# Fitting a minibinder to a lipoyl-binding domain

The target is a lipoyl-binding domain-containing protein from Formimonas warabiya, and the sequence used here may cover just one domain of it. The site combines a strand, whose backbone is open to hydrogen bonding, with neighbouring loops that carry greasy side chains.

Target sequence: MKKYQVVVNGETFEVEIEEVAGAPAVKAVSDEPKADPPQPKAPKPAARKPVLTGAAHEVTSPLPGVILNILAQEGQPVHSGDVVLVIEAMKMENEIVAPGNGTIQSLVAKKGDSIQAGDLLFVWG

Starting binder, 77 residues: SNLKYWKDVMLRNFKKQAKADNPEDAKEGLVAFGKEFAKQRGKEKEAKKLLKKLKKVKSDDVEEITKVFSEIIEVLN

Computed backbone of the complex, before any changes:
Amino acid sequence: MKKYQVVVNGETFEVEIEEVAGAPAVKAVSDEPKADPPQPKAPKPAARKPVLTGAAHEVTSPLPGVILNILAQEGQPVHSGDVVLVIEAMKMENEIVAPGNGTIQSLVAKKGDSIQAGDLLFVWG
Amino acid sequence: SNLKYWKDVMLRNFKKQAKADNPEDAKEGLVAFGKEFAKQRGKEKEAKKLLKKLKKVKSDDVEEITKVFSEIIEVLN
Repeated sequence: MKKYQVVVNGETFEVEIEEVAGAPAVKAVSDEPKADPPQPKAPKPAARKPVLTGAAHEVTSPLPGVILNILAQEGQPVHSGDVVLVIEAMKMENEIVAPGNGTIQSLVAKKGDSIQAGDLLFVWG
Repeated sequence: SNLKYWKDVMLRNFKKQAKADNPEDAKEGLVAFGKEFAKQRGKEKEAKKLLKKLKKVKSDDVEEITKVFSEIIEVLN
């Protein structure tokens, strides 16, 4: 019973690994299933980009810069004015806020990323 | 549409940094923002005079900077 091996850089969460203890049989230690709760088999199905056309509100960077901090998470409810992330552009720290009430549907930017003018930062709605 | 949002964001950040004794850097940030946004919208000619005007405003004149920057954003509409 084999499944796909995912790249483990924190990306590619779309793996269904129905691994019977066989795969880590390399450890050969499945003699006692600790009563640990099994891994949730239903990872949050945000597998599709939660991008809504028309109703989706894309926030793109107006300037090239660097992401200094990410203060919100995908799925997080926000209100107008809540800081979502901070970018450094032209030697200024720029707090990028939610334009209105809603939920963060996609956060493309990651801390430390270099961004160009026009790059998508996040989607909300 | 999104121009109003970015105007408000950039003016908010400018006022915060100008209060923290960085008015020159804060003004330069607004100038760079206006220039880049005009370039993206293909309206560099329309914004050119206002950008020059913004550069000449004293960096501690928050009211005039706000006014001129708002005019730049209106031109880019």

The binder's first helix lies along the target strand from Met92 to Val97, while its second covers the target's Pro62, Leu63 and Met90. Every structure and outcome here is computed rather than measured, so the predicted effects on binding may be mistaken.

Each candidate is built from the best design so far, the incumbent, and compared with it. Changes are always to the binder.

## The Pro62 loop and the Glu95 strand

What happens with Asn13 to Asp, Gly29 to Asp and Gln40 to Leu together?

Result: The candidate is far less likely to bind, by the model. Asn13 had hydrogen-bonded to the backbone of target Glu95, and Gln40 to that of Pro62, while Gly29 sat near Met90 and Met92. Now the binder has no reliable placement. Losing amide donors and putting charge beside methionines could both hurt, but the changes cannot be separated.

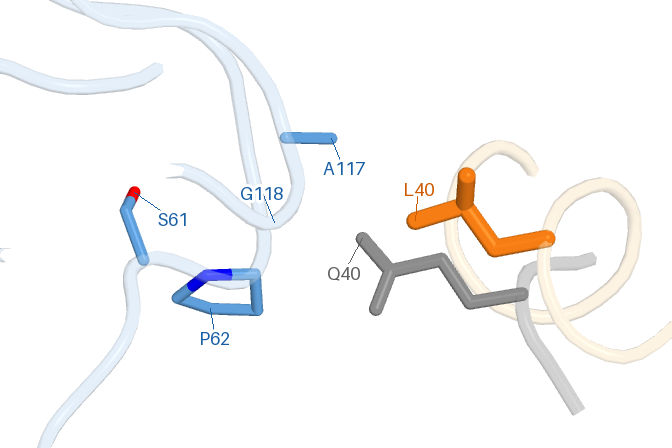
Gln40 to Leu near Ser61, Pro62 and Ala117, with the old side chain gray, the new one orange and target residues blue. Here and below, any dashes link polar atoms that lie close in one sampled model; the text goes by what most predictions agree on, which may be fewer bonds.

How does Trp6 to Ile fare in the first helix?

Result: By the model, binding becomes less likely. Trp6 rested against the target's Val59, Pro62 and Ile96, and with isoleucine no dependable complex emerges. A smaller, branched side chain probably cannot span the surface that the flat ring covered.

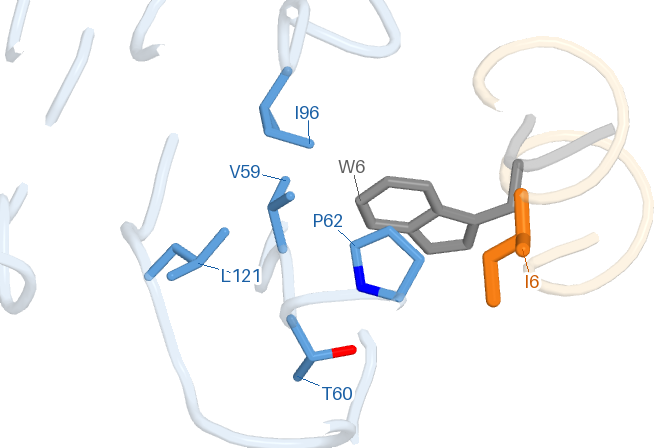
Trp6 to Ile among target Val59, Pro62 and Ile96.

What about Gln40 to Arg, in the second helix?

Result: The model finds binding about as likely as before, so the incumbent stays. Arginine, also a hydrogen-bond donor, takes over glutamine's bond to the backbone of target Pro62. Elsewhere, binder Arg12 loses its salt bridge to Glu95.

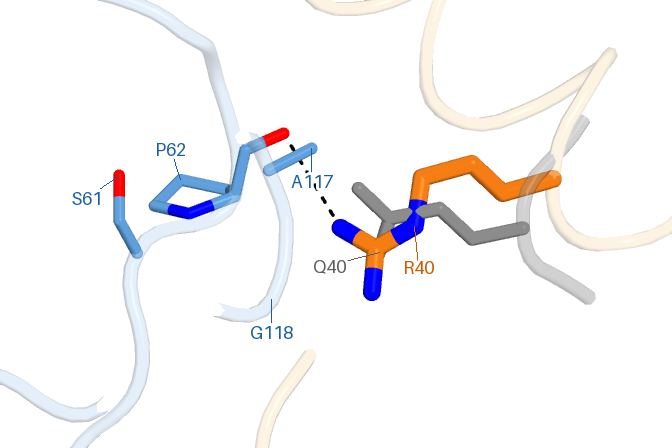
Gln40 to Arg beside target Ser61, Pro62 and Ala117.

What follows from combining Asn13 to Arg, Gly29 to Arg and Leu30 to Val?

Result: This candidate is less likely to bind, by the model. Its position on the target is uncertain. Asn13 had nestled against target Asn94 and bonded to the strand, Gly29 grazed the methionines, and Leu30 had no lasting contact. Long, charged arginines may fit poorly here, though no one change can be blamed.

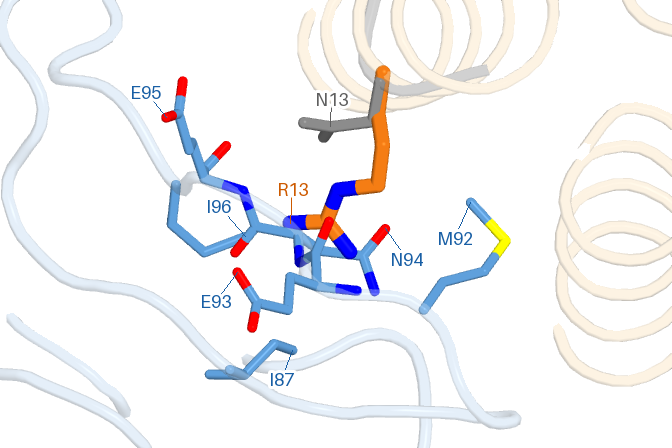
Asn13 to Arg, laid onto the earlier design's pose, near target Glu93, Asn94 and Glu95.

How do Gly29 to Asp, Leu30 to Ile and Gln40 to Ile work together?

Result: The modelled chance of binding falls. No trustworthy arrangement remains to inspect. Isoleucine cannot replace Gln40's hydrogen bond to target Pro62, and aspartate would bring charge toward Met90 and Met92. Either could matter, as could the change at Leu30, which made no consistent contact.

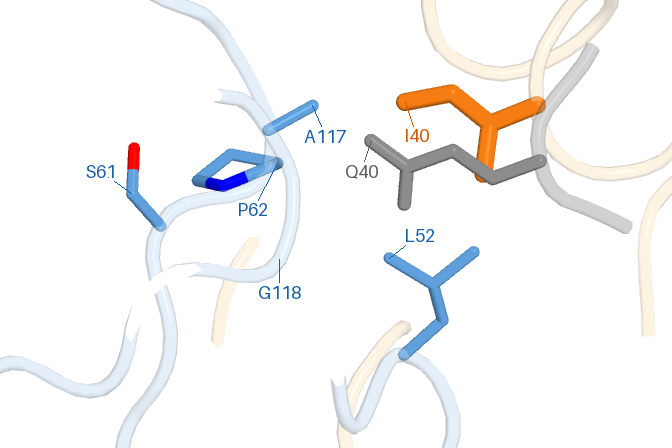
Gln40 to Ile near target Ser61, Pro62 and Ala117.

And Arg12 to Gln, Gln17 to Met and Glu36 to Arg?

Result: Binding is less likely, according to the model. Arg12 had paired with target Glu95, Gln17 had touched Met92 and bonded to the Glu93 backbone, and Glu36 had leaned on Leu63 and Ala117. The model cannot place this candidate with confidence, leaving the responsible change unknown.

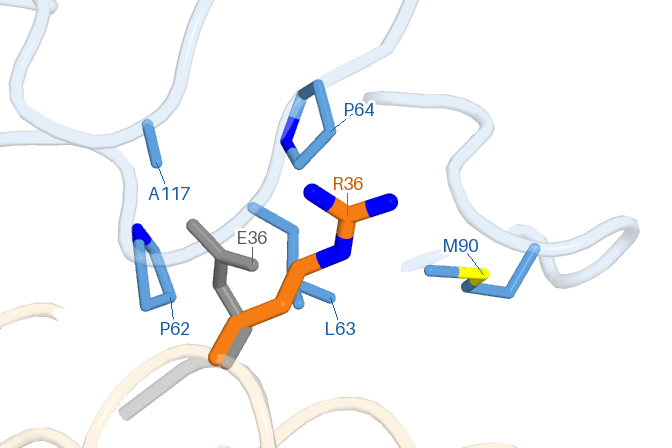
Glu36 to Arg near target Pro62, Leu63 and Ala117.

What does Arg12 to Ala do on its own?

Result: The likelihood of binding is essentially unchanged in the model, and the starting design remains the incumbent. Alanine gives up the salt bridge to target Glu95 and forms nothing lasting in its place. That bridge seems dispensable, perhaps because binder Lys16 also pairs with Glu95.

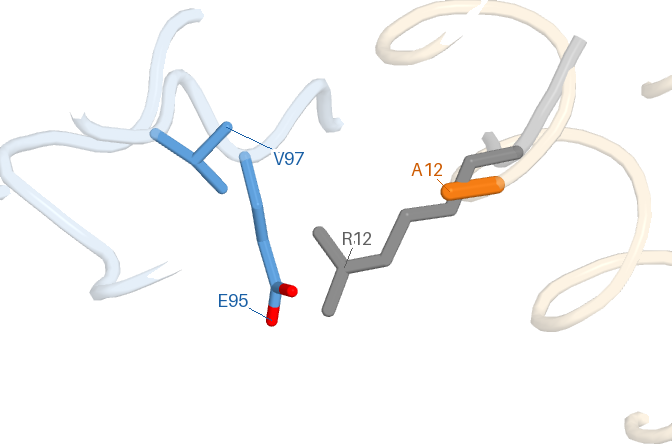
Arg12 to Ala beside target Glu95 and Val97.

## The methionine patch and its neighbours

What comes of Asn2 to Pro, Gly29 to Met and Phe37 to Met?

Result: The candidate is far more likely to bind, by the model, and becomes the incumbent with all three changes. Where glycine only brushed the target's Met90 and Met92, Met29 lies against both, plausibly filling a greasy gap. Met37 keeps phenylalanine's contact with Pro62, while Pro2 drops a faint one with Glu58.

Elsewhere, binder Arg12, Lys16 and Asp25 settle against Val97, Glu95 and Met92 respectively, and Met10 eases away from Asn94. This candidate alone cannot divide the credit.

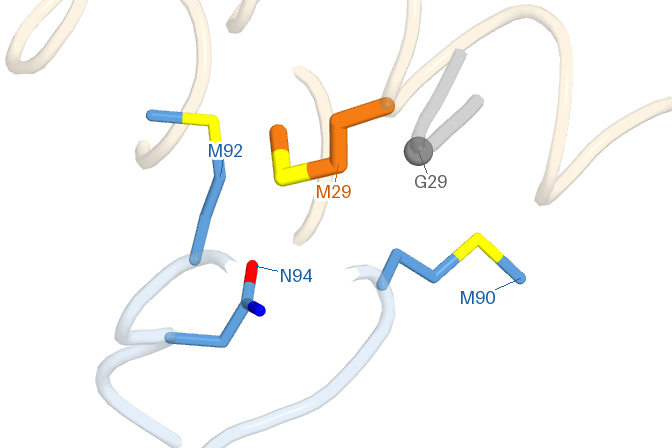
Gly29 to Met beside target Met90, Met92 and Asn94.

How does Gln17 to His play out in the first helix?

Result: Binding becomes more likely, by the model, and His17 is carried forward. In the previous incumbent, glutamine only rested on target Met92. Histidine contacts both Met92 and Glu93, and restores the hydrogen bond to the Glu93 backbone seen in the starting design. Its rigid ring may hold a donor in place while offering a flat face to the methionine.

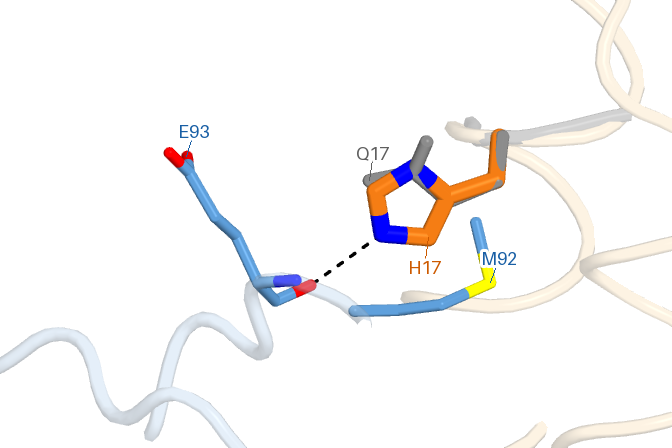
Gln17 to His beside target Met92 and Glu93.

What is the effect of Ala32 to Met in the second helix?

Result: The model rates this candidate about as likely to bind, and Ala32 stays. Both side chains touch target Met90, and the longer one finds no new partner.

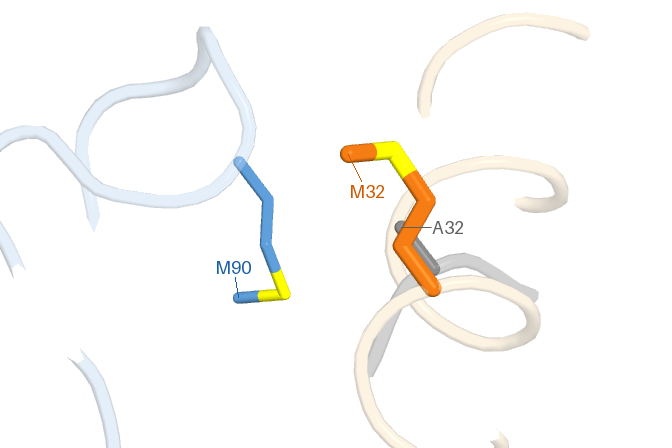
Ala32 to Met next to target Met90.

What if position 37 goes back, Met37 to Phe?

Result: The reversal is less likely to bind, by the model. By now Met37 reaches the target's Pro62 and Leu63, whereas phenylalanine meets only Pro62. Binder Trp6 also loses touch with Leu121, and Lys16 loosens against Glu95. This isolates a benefit of Met37, whose flexible chain probably follows the loop better than a stiff ring.

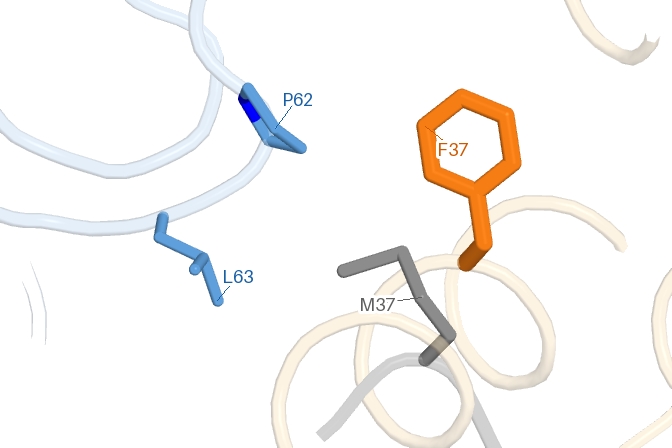
Met37 to Phe against target Pro62 and Leu63.

## The target-facing sides of the helices

What does Val9 to Ala do in the first helix?

Result: By the model, the candidate is far less likely to bind. Valine only skimmed the target's Glu95, Ile96 and Val97, and alanine has no regular contact. The binder shifts: Tyr5 leaves Val59, Trp6 trades Leu121 for Val59, Arg12 loses its salt bridge, and Glu36 gains Ala117. Val9 may be a spacer that keeps the helix seated.

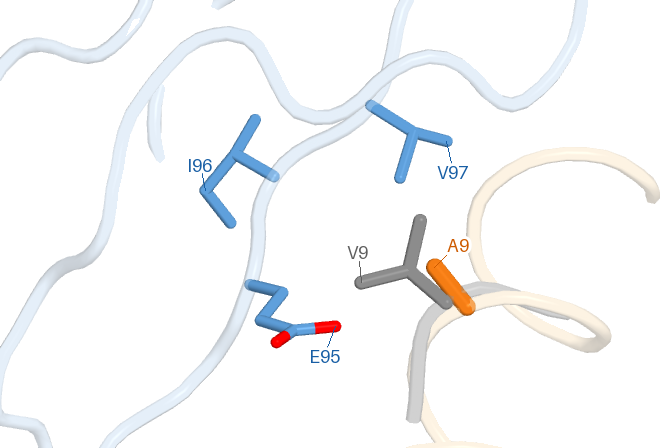
Val9 to Ala over target Glu95, Ile96 and Val97.

How does the second helix take Ala26 to Tyr?

Result: Its modelled likelihood of binding drops. Alanine lay just within reach of target Met92, while tyrosine presses against it and bonds to the Glu93 backbone. However, binder His17 loses its hold on both residues. Tyrosine appears to displace a neighbour that did the job better.

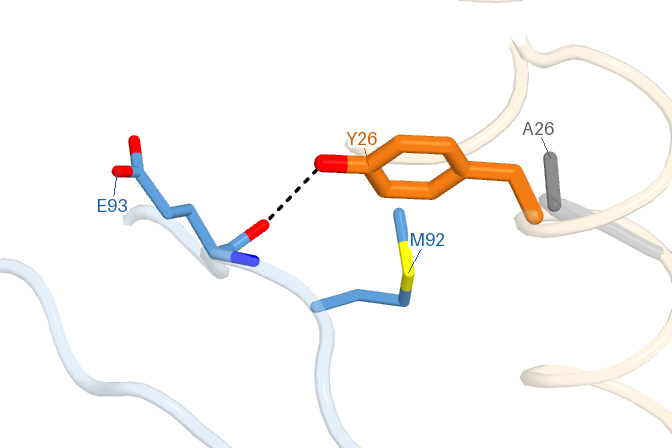
Ala26 to Tyr near target Met92 and Glu93.

And Phe33 to Leu, further along that helix?

Result: Binding is far less likely, by the model. Phenylalanine linked the target's Pro62, Leu63 and Met90, but leucine falls short of Met90. Although binder Met29 picks up Asn94, Met37 slips off Pro62, and Arg12 and Lys16 sit less snugly on the strand. The broad ring seems to support the surrounding fit.

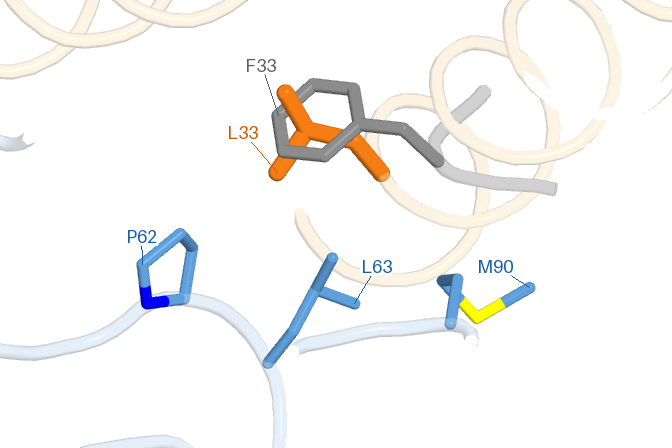
Phe33 to Leu among target Pro62, Leu63 and Met90.

What happens with Met10 to Arg in the first helix?

Result: The model makes this candidate far less likely to bind. Met10 had only light contact with the target's Met90 and Asn94, yet with arginine no convincing complex forms. Burying a charge in these largely greasy surroundings is a plausible cause.

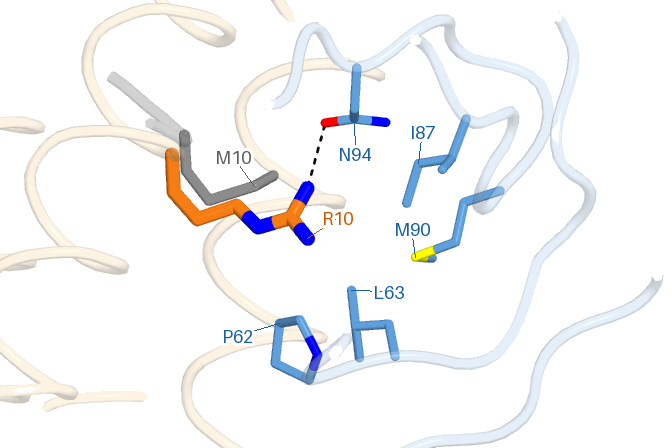
Met10 to Arg near target Leu63, Met90 and Asn94.

## Along the strand from Met92 to Val97

How does Arg12 to Leu compare?

Result: The candidate is neither more nor less likely to bind, by the model, and Arg12 stays. Leucine forfeits the salt bridge to target Glu95 and only grazes Val97, where arginine lay closely. Binder Trp6 gains contact with Ser61. As with alanine, losing this charge seems to cost little.

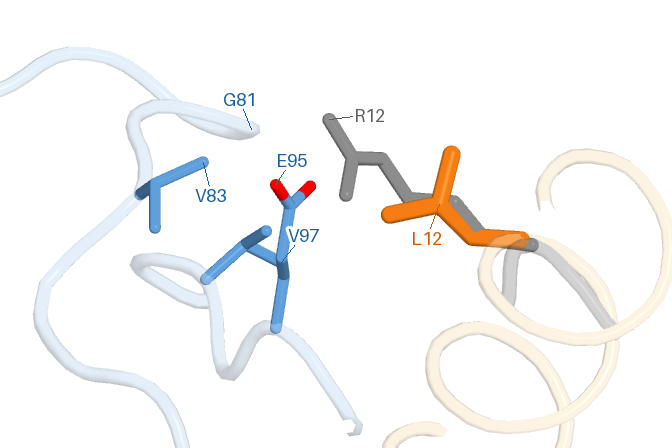
Arg12 to Leu beside target Glu95 and Val97.

What about Lys16 to Arg, one turn along?

Result: This candidate is more likely to bind, by the model, and takes over as the incumbent. Arginine preserves lysine's close contact and salt bridge with target Glu95, and adds a hydrogen bond to the Glu93 backbone. Its branched, flat tip can serve both partners at once, which probably explains the gain.

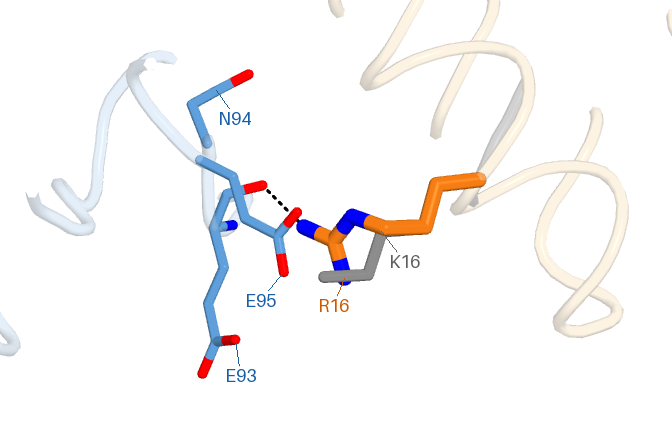
Lys16 to Arg alongside target Glu93, Asn94 and Glu95.

What does Ala26 to Val bring to the second helix?

Result: By the model, binding is now far less likely. Valine turns alanine's faint contact with target Met92 into a firm one, so the contacts do not explain the drop. Since tyrosine also lost ground, space here may be tight, and valine's branching is also less suited to a helix.

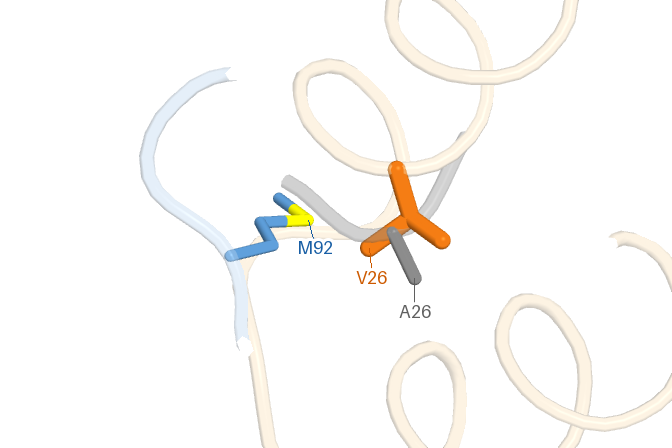
Ala26 to Val next to target Met92.

How does Arg12 to Tyr fare?

Result: The modelled chance of binding stays about level, and Arg12 is retained. Tyrosine swaps the salt bridge to target Glu95 for a hydrogen bond and lies against both Glu95 and Val97. With alanine and leucine also tolerated, this position appears undemanding.

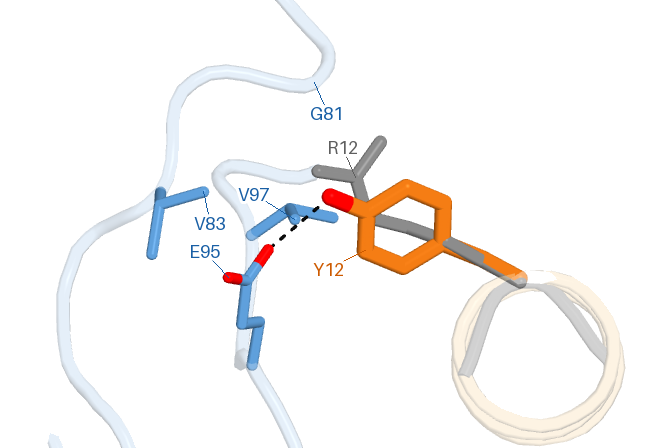
Arg12 to Tyr beside target Glu95 and Val97.

## The whole interface

The best design carries Asn2 to Pro, Lys16 to Arg, Gln17 to His, Gly29 to Met and Phe37 to Met. By the model, it is far more likely to bind than the starting design, and its interface is predicted with confidence.

Final sequence: SPLKYWKDVMLRNFKRHAKADNPEDAKEMLVAFGKEMAKQRGKEKEAKKLLKKLKKVKSDDVEEITKVFSEIIEVLN

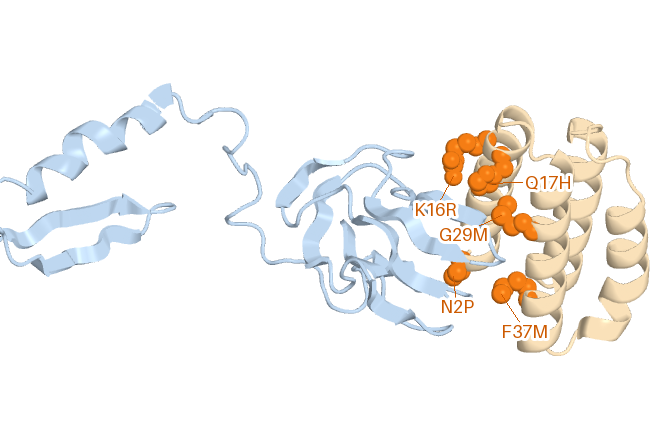
The final complex, with the target pale blue, the binder pale orange and side chains that differ from the start as orange spheres.

The predictions favor well-shaped hydrophobic cover for the target's Pro62, Leu63, Met90 and Met92. On the binder, that means broad aromatic rings at Trp6 and Phe33 and a flexible methionine at 37. Met29 covers the methionine pair, though its benefit was never isolated. Val9 and Met10 are worth keeping despite their light contacts.

They also favor hydrogen-bond donors facing the target's exposed backbone. His17 and Arg16 reach Glu93, with Arg16 also pairing with the Glu95 side chain. Asn13 bonds to the backbone of Glu95, Tyr5 to that of Val97 (never varied), and glutamine or arginine at 40 to that of Pro62. Position 12 is permissive, and 32 accepts alanine or methionine.

What to avoid, by these predictions, is shrinking positions 6, 9 or 33, enlarging Ala26, or putting arginine at 10. Charge at 13 or 29 and greasy replacements at 40 are also suspect, although they appeared only in combinations.